A phenylalanine, the only one in the sequence, sat on a helix at the binding site, among charged side chains and near a short loop between strands. The target was the cell division protein ZapA from Gammaproteobacteria, and the binder was an antibody Fv. All structures and effects described here came from computation, not from experiment.

Target sequence: MEKSKVDINILGQDVSVMCTDDEKRILLKSRDRIVAEAEKVKEQTKNVGHDYFLVLVLLNIAGSDIKNQIKLDELSSVEKSLDIINEKIEEALK

Starting Fv, numbered sequentially along each chain: VH: QVKLVESGGGVVQPGRSLRLSCEASGFEYDDNGMHWVRQAPGKGLEWVAVIYWVSDVKYYADSVKGRFTISRDNSKNTVFMQMDSLRAEDTAVYYCHRLLLIDGQWYSYWGQGTLVTVSS VL: DIQMTQSPSTLSASVGDRVTITCRASQSILKSLAWYQQKAGKAPKLLIYKASSLQSGVPSRFSGSGSETDFTLTISSLQPDDVATYYCQQHFLAPYTFGQGTKVEIK

Folding the sequences together gives this model.
């Protein structure tokens, strides 16, 4: 897995990161997501400080991540239940 | 070396459509957005649209929302702009513009522009 | 949308004069501002990025300053080659709006 340097600008900040090709795809999607979340709040925050604006963007992204993690945990629980059922079926067929 | 070439301009009647192309060479398409910028005769620059490579994220100026659609074909190194329901105020030279960040330095590349004229 | 207001709209000065063009954003854009030069019949050319960083190959008589909402492009000693229209553009949030332009002429 070779890494190369990726330069991107996110909300006025130049960022340089060493990435594999797979990590580059995630990085670019992350940049695009950050910009999209910033667009959602810009009109509501035009008269607040830049730090507060960034905190709101971070809260939106972190909140979404928490909701996604809860959903993944629910799906993992279903998967474990299905594995147990399959094991019981296989034992009953012996 | 980076080169951008626009094509697809012409003379059309109001309400008709045109499709612009911007063919690019000499750089990778996954790093930054590709923009369309237009300039009406004797007027200033107006930003029109951008498309980003990894996500299907697109932004448009209010003056063209719902009428213009930006898209791309990475296998052909080409960005397109479909312009529907054209109006007289859409008459302009259309530029494609790429702004690249390499090692903390910014590089700006423009095509030579393609003229779109919307008239009866 | 972030509005960019340039002044003056036109400017007439003598060779050797110090020229100042201003650009104001309707909200903070940090230092995410570029200045372009456009000569008649040509595509624009980037002069300044990140408010104050001079693009490679641009004469050192050009400089930029400012942050947040108030920005300035300065030509320390106007030359005949500097006759052009100058535009600011914010690169902070889409739509990435331009100022209306400043036409610079020699008296």
């Amino acid at each position: 897995m070779e890494k190369s340097k990726v330069d991107i600008n996110i909300l006025g900040q130049d960022v340089s990161v060493m990435c594999t090709d797979d990590e580059k795809r995630i990085l670019l999607k992350s940049r695009d997501r950050i910009v999209a979340e910033a667009e959602k709040v810009k009109e509501q925050t035009k008269n607040v400080g830049h730090d507060y604006f960034l905190v709101l963007v971070l809260l939106n992204i972190a909140g979404s991540d928490i909701k996604n993690q809860i959903k993944l945990d629910e799906l993992s629980s279903v998967e474990k239940s299905l594995d147990i059922i399959n094991e019981k079926i296989e034992e009953a067929l012996k | 070396q980076v080169k951008l070439v626009e094509s697809g301009g012409g003379v059309v009647q109001p309400g008709r459509s045109l499709r612009l192309s911007c063919e690019a060479s000499g750089f990778e398409y996954d790093d930054n957005g590709m923009h369309w910028v237009r300039q009406a005769p004797g007027k200033g620059l107006e930003w029109v649209a951008v498309i980003y490579w990894v996500s299907d994220v697109k932004y448009y100026a209010d003056s063209v929302k719902g009428r213009f659609t930006i898209s791309r074909d990475n296998s052909k190194n080409t960005v397109f702009m479909q312009m529907d329901s054209l109006r007289a105020e859409d008459t302009a030279v259309y530029y494609c513009h790429r702004l690249l960040l390499i090692d903390g330095q910014w590089y700006s590349y423009w095509g030579q522009g393609t003229l779109v004229t919307v008239s009866s | 949308d972030i509005q960019m207001t340039q002044s003056p709209s036109t400017l007439s000065a003598s060779v050797g004069d110090r020229v100042t063009i201003t650009c104001r954003a309707s909200q903070s854009i940090l230092k995410s501002l570029a200045w372009y030069q456009q000569k008649a019949g040509k595509a624009p050319k980037l002069l300044i990025y990140k408010a104050s960083s001079l693009q490679s190959g641009v004469p050192s008589r050009f400089s930029g300053s400012g942050s947040e909402t108030d920005f300035t492009l300065t030509i320390s000693s106007l030359q005949p080659d500097d006759v052009a229209t100058y535009y600011c553009q914010q690169h902070f949030l889409a739509p990435y709006t331009f100022g209306q332009g400043t036409k610079v002429e020699i008296k």

The first variant combined heavy-chain D103->E + light-chain Q27->E. Neither old residue had assignable contacts, since the starting design had no reliable pose. Predicted affinity stayed about level, and the start remained the current lead. Heavy-chain E103 made a backbone hydrogen bond to target D7 and light-chain E27 formed a salt bridge with target K42, to no evident benefit.

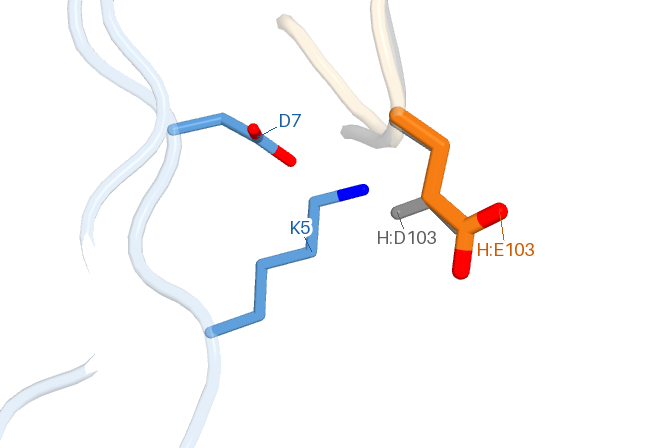
Heavy-chain D103->E near target K5 and D7, with the old side chain gray, the new one orange and target residues blue. Each close-up shows one of several predicted models, with close polar atoms joined by dashes; the description keeps to bonds found in a majority of the models.

Heavy-chain L101->V + light-chain L93->F changed two leucines, again without known contacts. The pair was predicted to be harmful. The pose remained uncertain, so no contact could explain why.

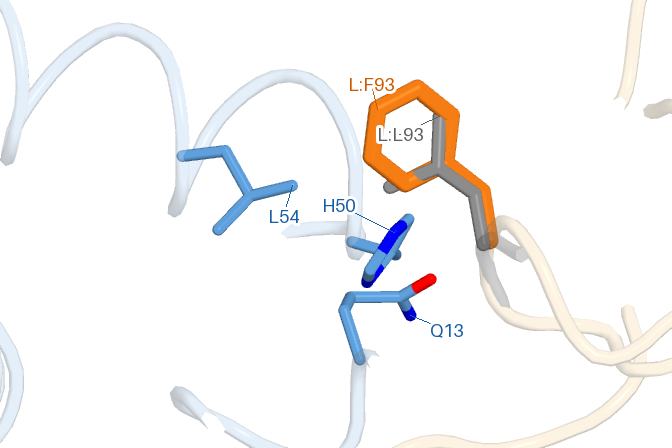
Light-chain L93->F near target Q13, H50 and L54, with the old binder laid onto the new pose.

Heavy-chain Y52->R + light-chain Q27->W also began from that unsettled pose. Predicted affinity rose sharply, and this variant became the current lead. Heavy-chain R52, in CDR-H2, formed a salt bridge with target D32 and lay against target R31 despite their like charges. Light-chain W27, in CDR-L1, rested on target K42, K46, N47 and F53. A broad indole can cover both an aromatic ring and lysine methylenes, so the pair plausibly anchored the Fv at separate patches.

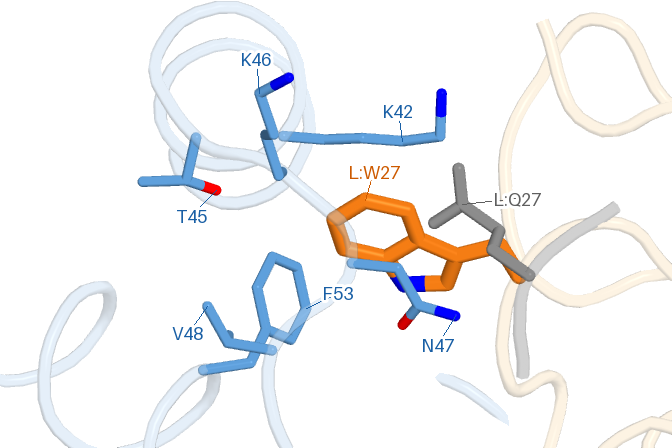
Light-chain Q27->W among target K42, T45, K46, N47, V48 and F53.

Heavy-chain G104->L + light-chain W27->Y replaced a glycine that grazed target D14 and the tryptophan on the F53 patch. The combination was predicted to weaken binding greatly. The reliable pose vanished. Tyrosine may have covered too little surface, or leucine may have strained CDR-H3.

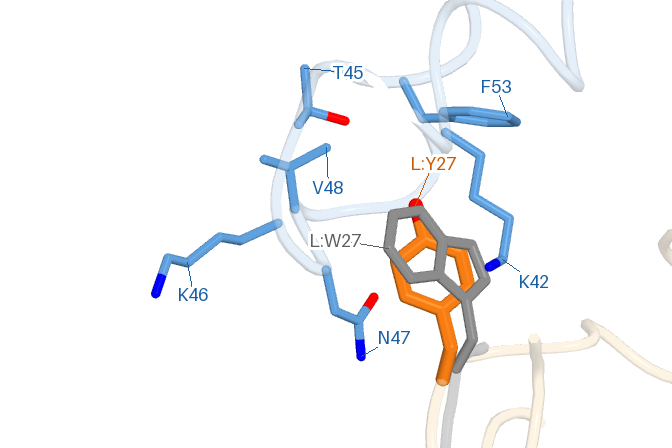
Light-chain W27->Y laid onto the earlier design's pose, near target K42, K46, N47 and F53.

Heavy-chain S55->E + light-chain W27->Q altered a serine hydrogen-bonded to target D32, along with the same tryptophan. This was expected to hurt. Heavy-chain E55 found no lasting partner, perhaps repelled by D32, and light-chain Q27 only brushed target K46. Either loss could have been responsible.

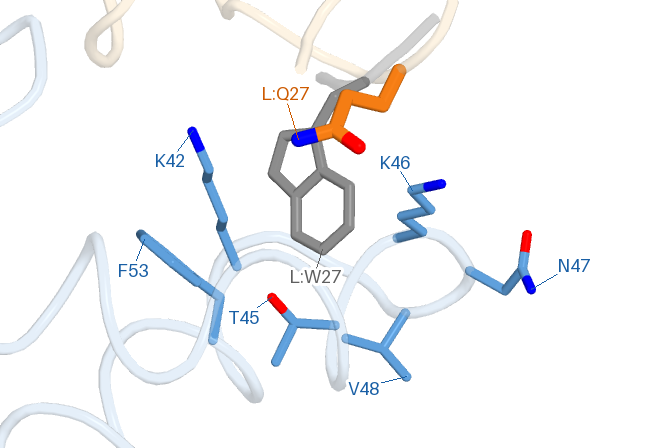
Light-chain W27->Q beside target K42, K46, N47 and F53.

Heavy-chain S55->T changed the serine facing target D32 on its own. It was predicted to strengthen binding and was carried forward. Threonine kept the hydrogen bond and also nestled against target L28 and D32, suggesting that its extra methyl added packing at no cost to the hydroxyl.

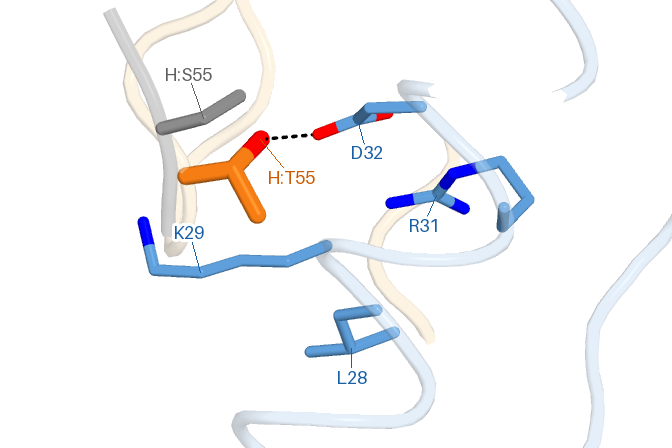
Heavy-chain S55->T near target L28, K29, R31 and D32.

In heavy-chain N32->E + light-chain S28->D, the asparagine had scarcely reached target N9, and the serine had skimmed target N47 and H50. Predicted affinity rose, and both mutations entered the current lead. Heavy-chain E32 hydrogen-bonded to the N9 backbone. Light-chain D28 bonded through its own backbone to N47, and also lay against H50 and bonded to that residue's backbone. Carboxylates readily accept hydrogen bonds from backbone amides, which may explain the shared gain.

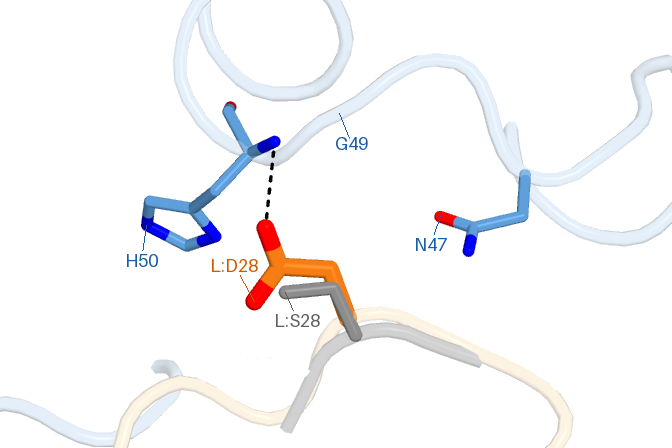
Light-chain S28->D beside target N47, G49 and H50.

Heavy-chain I102->K + light-chain F92->D + light-chain L93->R put charges into the CDR3 loops. The isoleucine had grazed target D7, the phenylalanine had covered target L11, G12, H50 and F53, and the leucine had leaned on L11. Predicted affinity fell steeply. Heavy-chain K102 stayed marginal and light-chain R93 reached target K42 and F53, but light-chain D92 hardly met the surface. Putting a short acid against a largely nonpolar patch was a likely cost, though it was not tested alone.

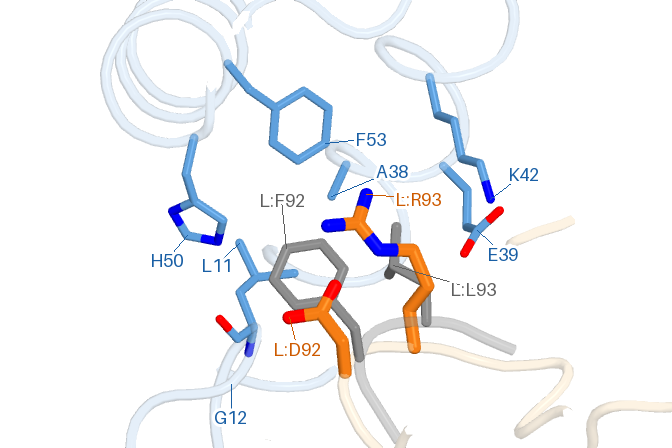
Light-chain F92->D + L93->R near target L11, G12, K42, H50 and F53.

Heavy-chain L99->K changed a CDR-H3 residue with no persistent target contact. It was predicted to be harmless but no improvement, and was not kept. The lysine likewise found no partner, so the position probably lay outside the interface.

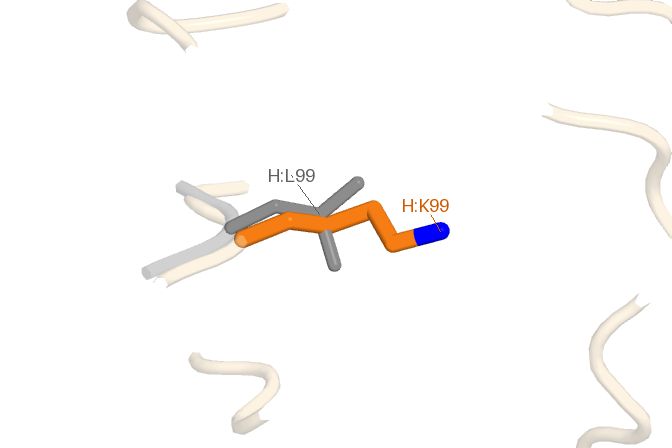
Heavy-chain L99->K, with no target residue close enough to draw.

Heavy-chain E32->D + light-chain L30->S + light-chain F92->L shortened the glutamate bonded to target N9, the leucine on target G12 and H50, and the phenylalanine spanning target L11, G12, H50 and F53. Predicted affinity barely moved, leaving the current lead in place. Heavy-chain D32 lost the bond, light-chain S30 kept only H50 and light-chain L92 kept only L11. Light-chain D28 gained contact with target G49, but the contacts did not fully explain this tolerance.

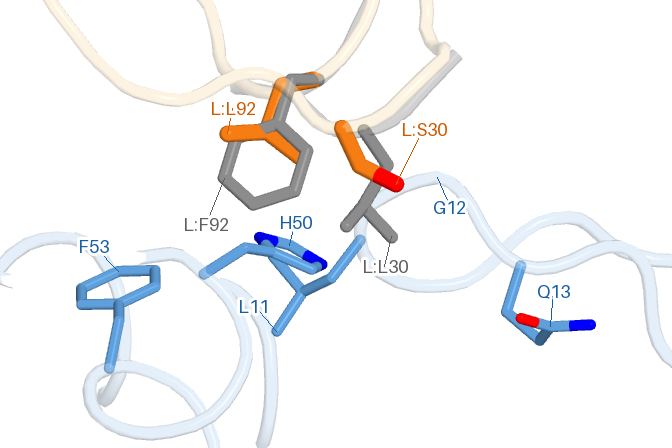
Light-chain F92->L + L30->S near target L11, G12, Q13, H50 and F53.

Heavy-chain E32->D + heavy-chain V57->L + light-chain P95->G involved the same glutamate, a valine resting on target D32 and a proline with no regular contact. The set was expected to help and became the current lead. Heavy-chain D32 just reached target R31, heavy-chain L57 stayed on target D32, and light-chain G95 brushed target E39. CDR-H2 shifted its contacts, with V54 and T55 now meeting target K29, while heavy-chain D31 lost a salt bridge to target R31. The gain may have come from the loops settling differently.

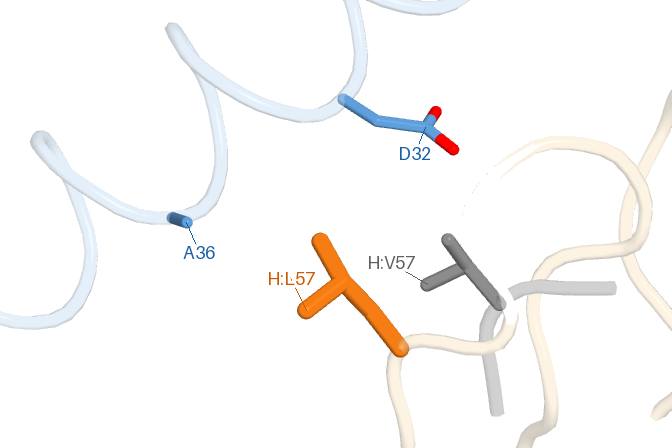
Heavy-chain V57->L beside target D32 and A36.

Heavy-chain V54->W + heavy-chain G104->Y + light-chain K50->V replaced a valine on target L28 and K29, a glycine skimming target D7 and a lysine salt-bridged to target D14. Together they were predicted to weaken binding. Heavy-chain W54 lay on target R25 and L28, and heavy-chain Y104 on target D14 and S16, but light-chain V50 had no stable contact. The added aromatic surface may not have repaid the lost salt bridge.

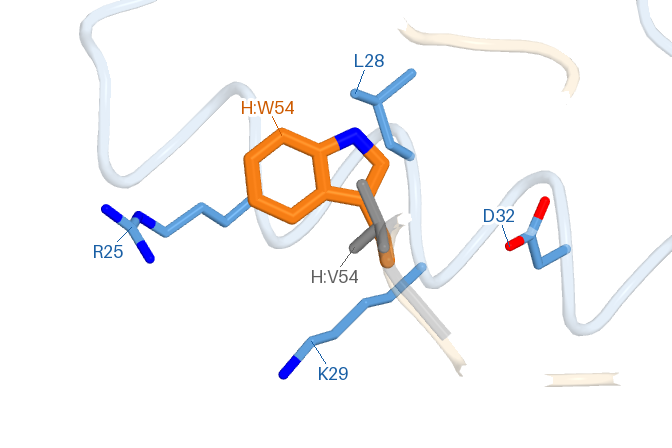
Heavy-chain V54->W near target R25, L28, K29 and D32.

Heavy-chain T55->S + light-chain W27->Q + light-chain G95->P restored three starting residues. The threonine had engaged target K29 and D32, the tryptophan target K42, T45, K46, N47 and F53, and the glycine, faintly, target E39. A large drop in predicted affinity followed. Heavy-chain S55 still bonded to target D32, but light-chain Q27 held only K46, and heavy-chain R52 lost its salt bridge. Both patches appeared to have loosened.

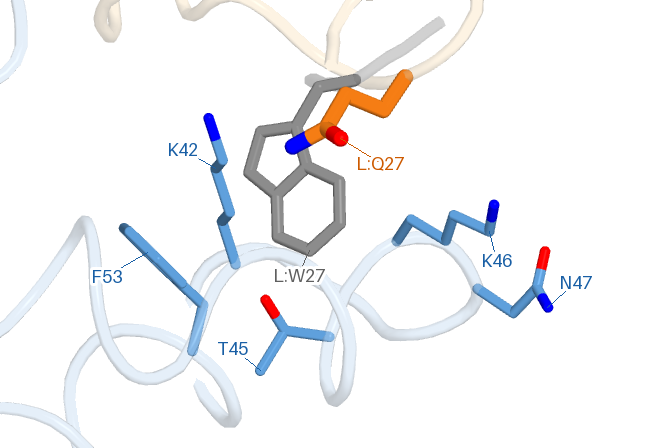
Light-chain W27->Q against target K42, T45, K46, N47 and F53.

Heavy-chain T55->S + light-chain W27->Q changed the same threonine on target D32 and tryptophan on target F53, leaving the glycine. This was predicted to be harmful, though less so than with the proline. Heavy-chain S55 kept its bond to D32, while light-chain Q27 bonded to and lay against target K42 but missed the rest of the patch. The comparison suggested that glycine suited light-chain position 95 better, perhaps by letting CDR-L3 adjust.

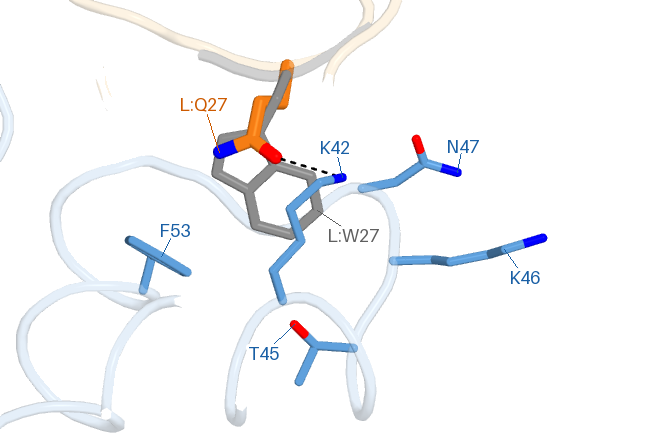
Light-chain W27->Q with target K42, T45, K46, N47 and F53.

Heavy-chain T55->M + heavy-chain L57->I + light-chain L30->K altered two residues on target D32 and the leucine on target G12 and H50. Predicted affinity fell. Heavy-chain M55 still packed but bonded to D32 only through its backbone, heavy-chain I57 kept its contact, and light-chain K30 retained H50 without G12. Losing the hydroxyl was one possible cause.

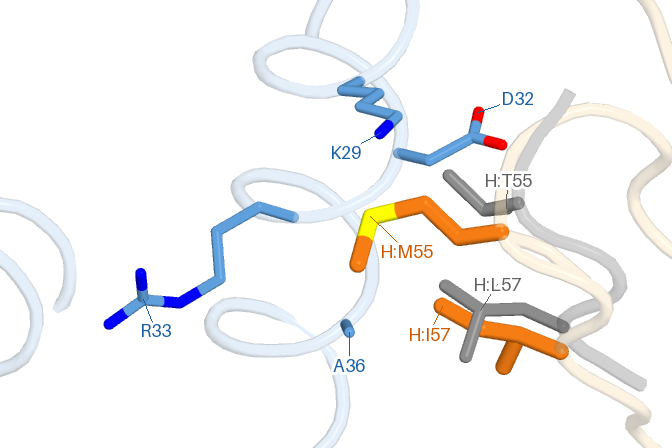
Heavy-chain T55->M + L57->I near target K29, D32, R33 and A36.

Heavy-chain T55->S + light-chain D28->S exchanged the threonine on target K29 and D32 and the aspartate whose backbone bonded to target N47. The pair was predicted to be about neutral and was not adopted. Heavy-chain S55 kept the D32 bond, and light-chain S28 only skimmed target N47 and H50. Serine thus seemed adequate at heavy-chain position 55 in this setting, pointing to light-chain W27->Q as the main cost when those two mutations were combined.

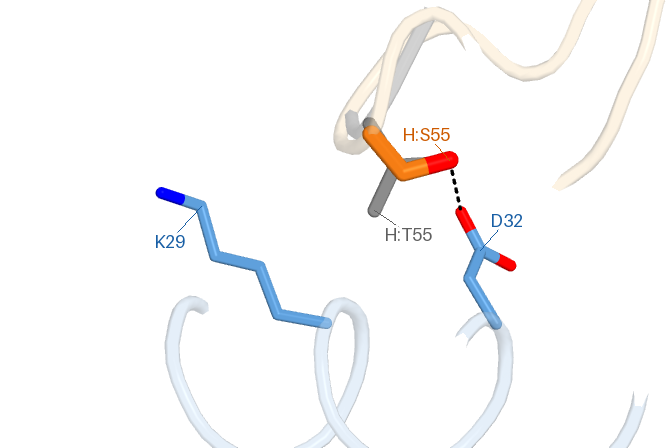
Heavy-chain T55->S beside target K29 and D32.

The best design carried heavy-chain N32->D + Y52->R + S55->T + V57->L and light-chain Q27->W + S28->D + P95->G. It had a confidently modelled interface and far higher predicted affinity than the start.

Final Fv: VH: QVKLVESGGGVVQPGRSLRLSCEASGFEYDDDGMHWVRQAPGKGLEWVAVIRWVTDLKYYADSVKGRFTISRDNSKNTVFMQMDSLRAEDTAVYYCHRLLLIDGQWYSYWGQGTLVTVSS VL: DIQMTQSPSTLSASVGDRVTITCRASWDILKSLAWYQQKAGKAPKLLIYKASSLQSGVPSRFSGSGSETDFTLTISSLQPDDVATYYCQQHFLAGYTFGQGTKVEIK

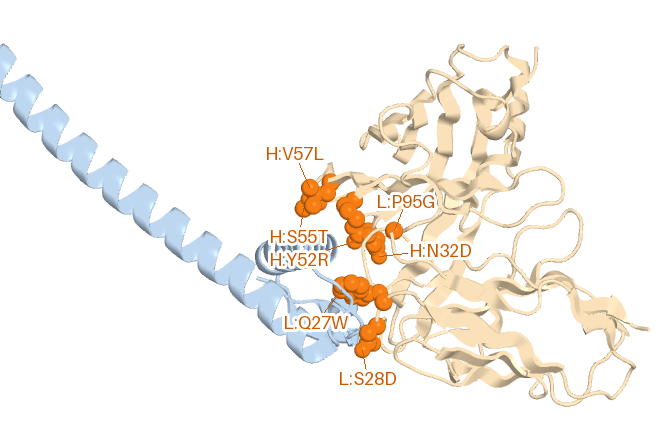
The whole final complex, with the target pale blue, the binder pale orange and side chains that differ from the start as orange spheres.

Overall, the predictions favored a binder that held two patches. Target F53, with K42, T45, K46 and N47, suited the broad tryptophan at light-chain 27. Target D32 suited arginine at heavy-chain 52 and a small hydroxyl side chain, preferably threonine, at heavy-chain 55, with aliphatic residues at 54 and 57 alongside. Support came from phenylalanine or leucine at light-chain 92 against target L11, lysine at light-chain 50 facing target D14, and flexible glycine at light-chain 95. The predictions argued against shrinking the tryptophan or restoring the proline. Less certainly, because these mutations came in groups, they disfavored an acid or methionine at heavy-chain 55, charge at light-chain 92 and 93, bulk at heavy-chain 104 and loss of the salt bridge to target D14.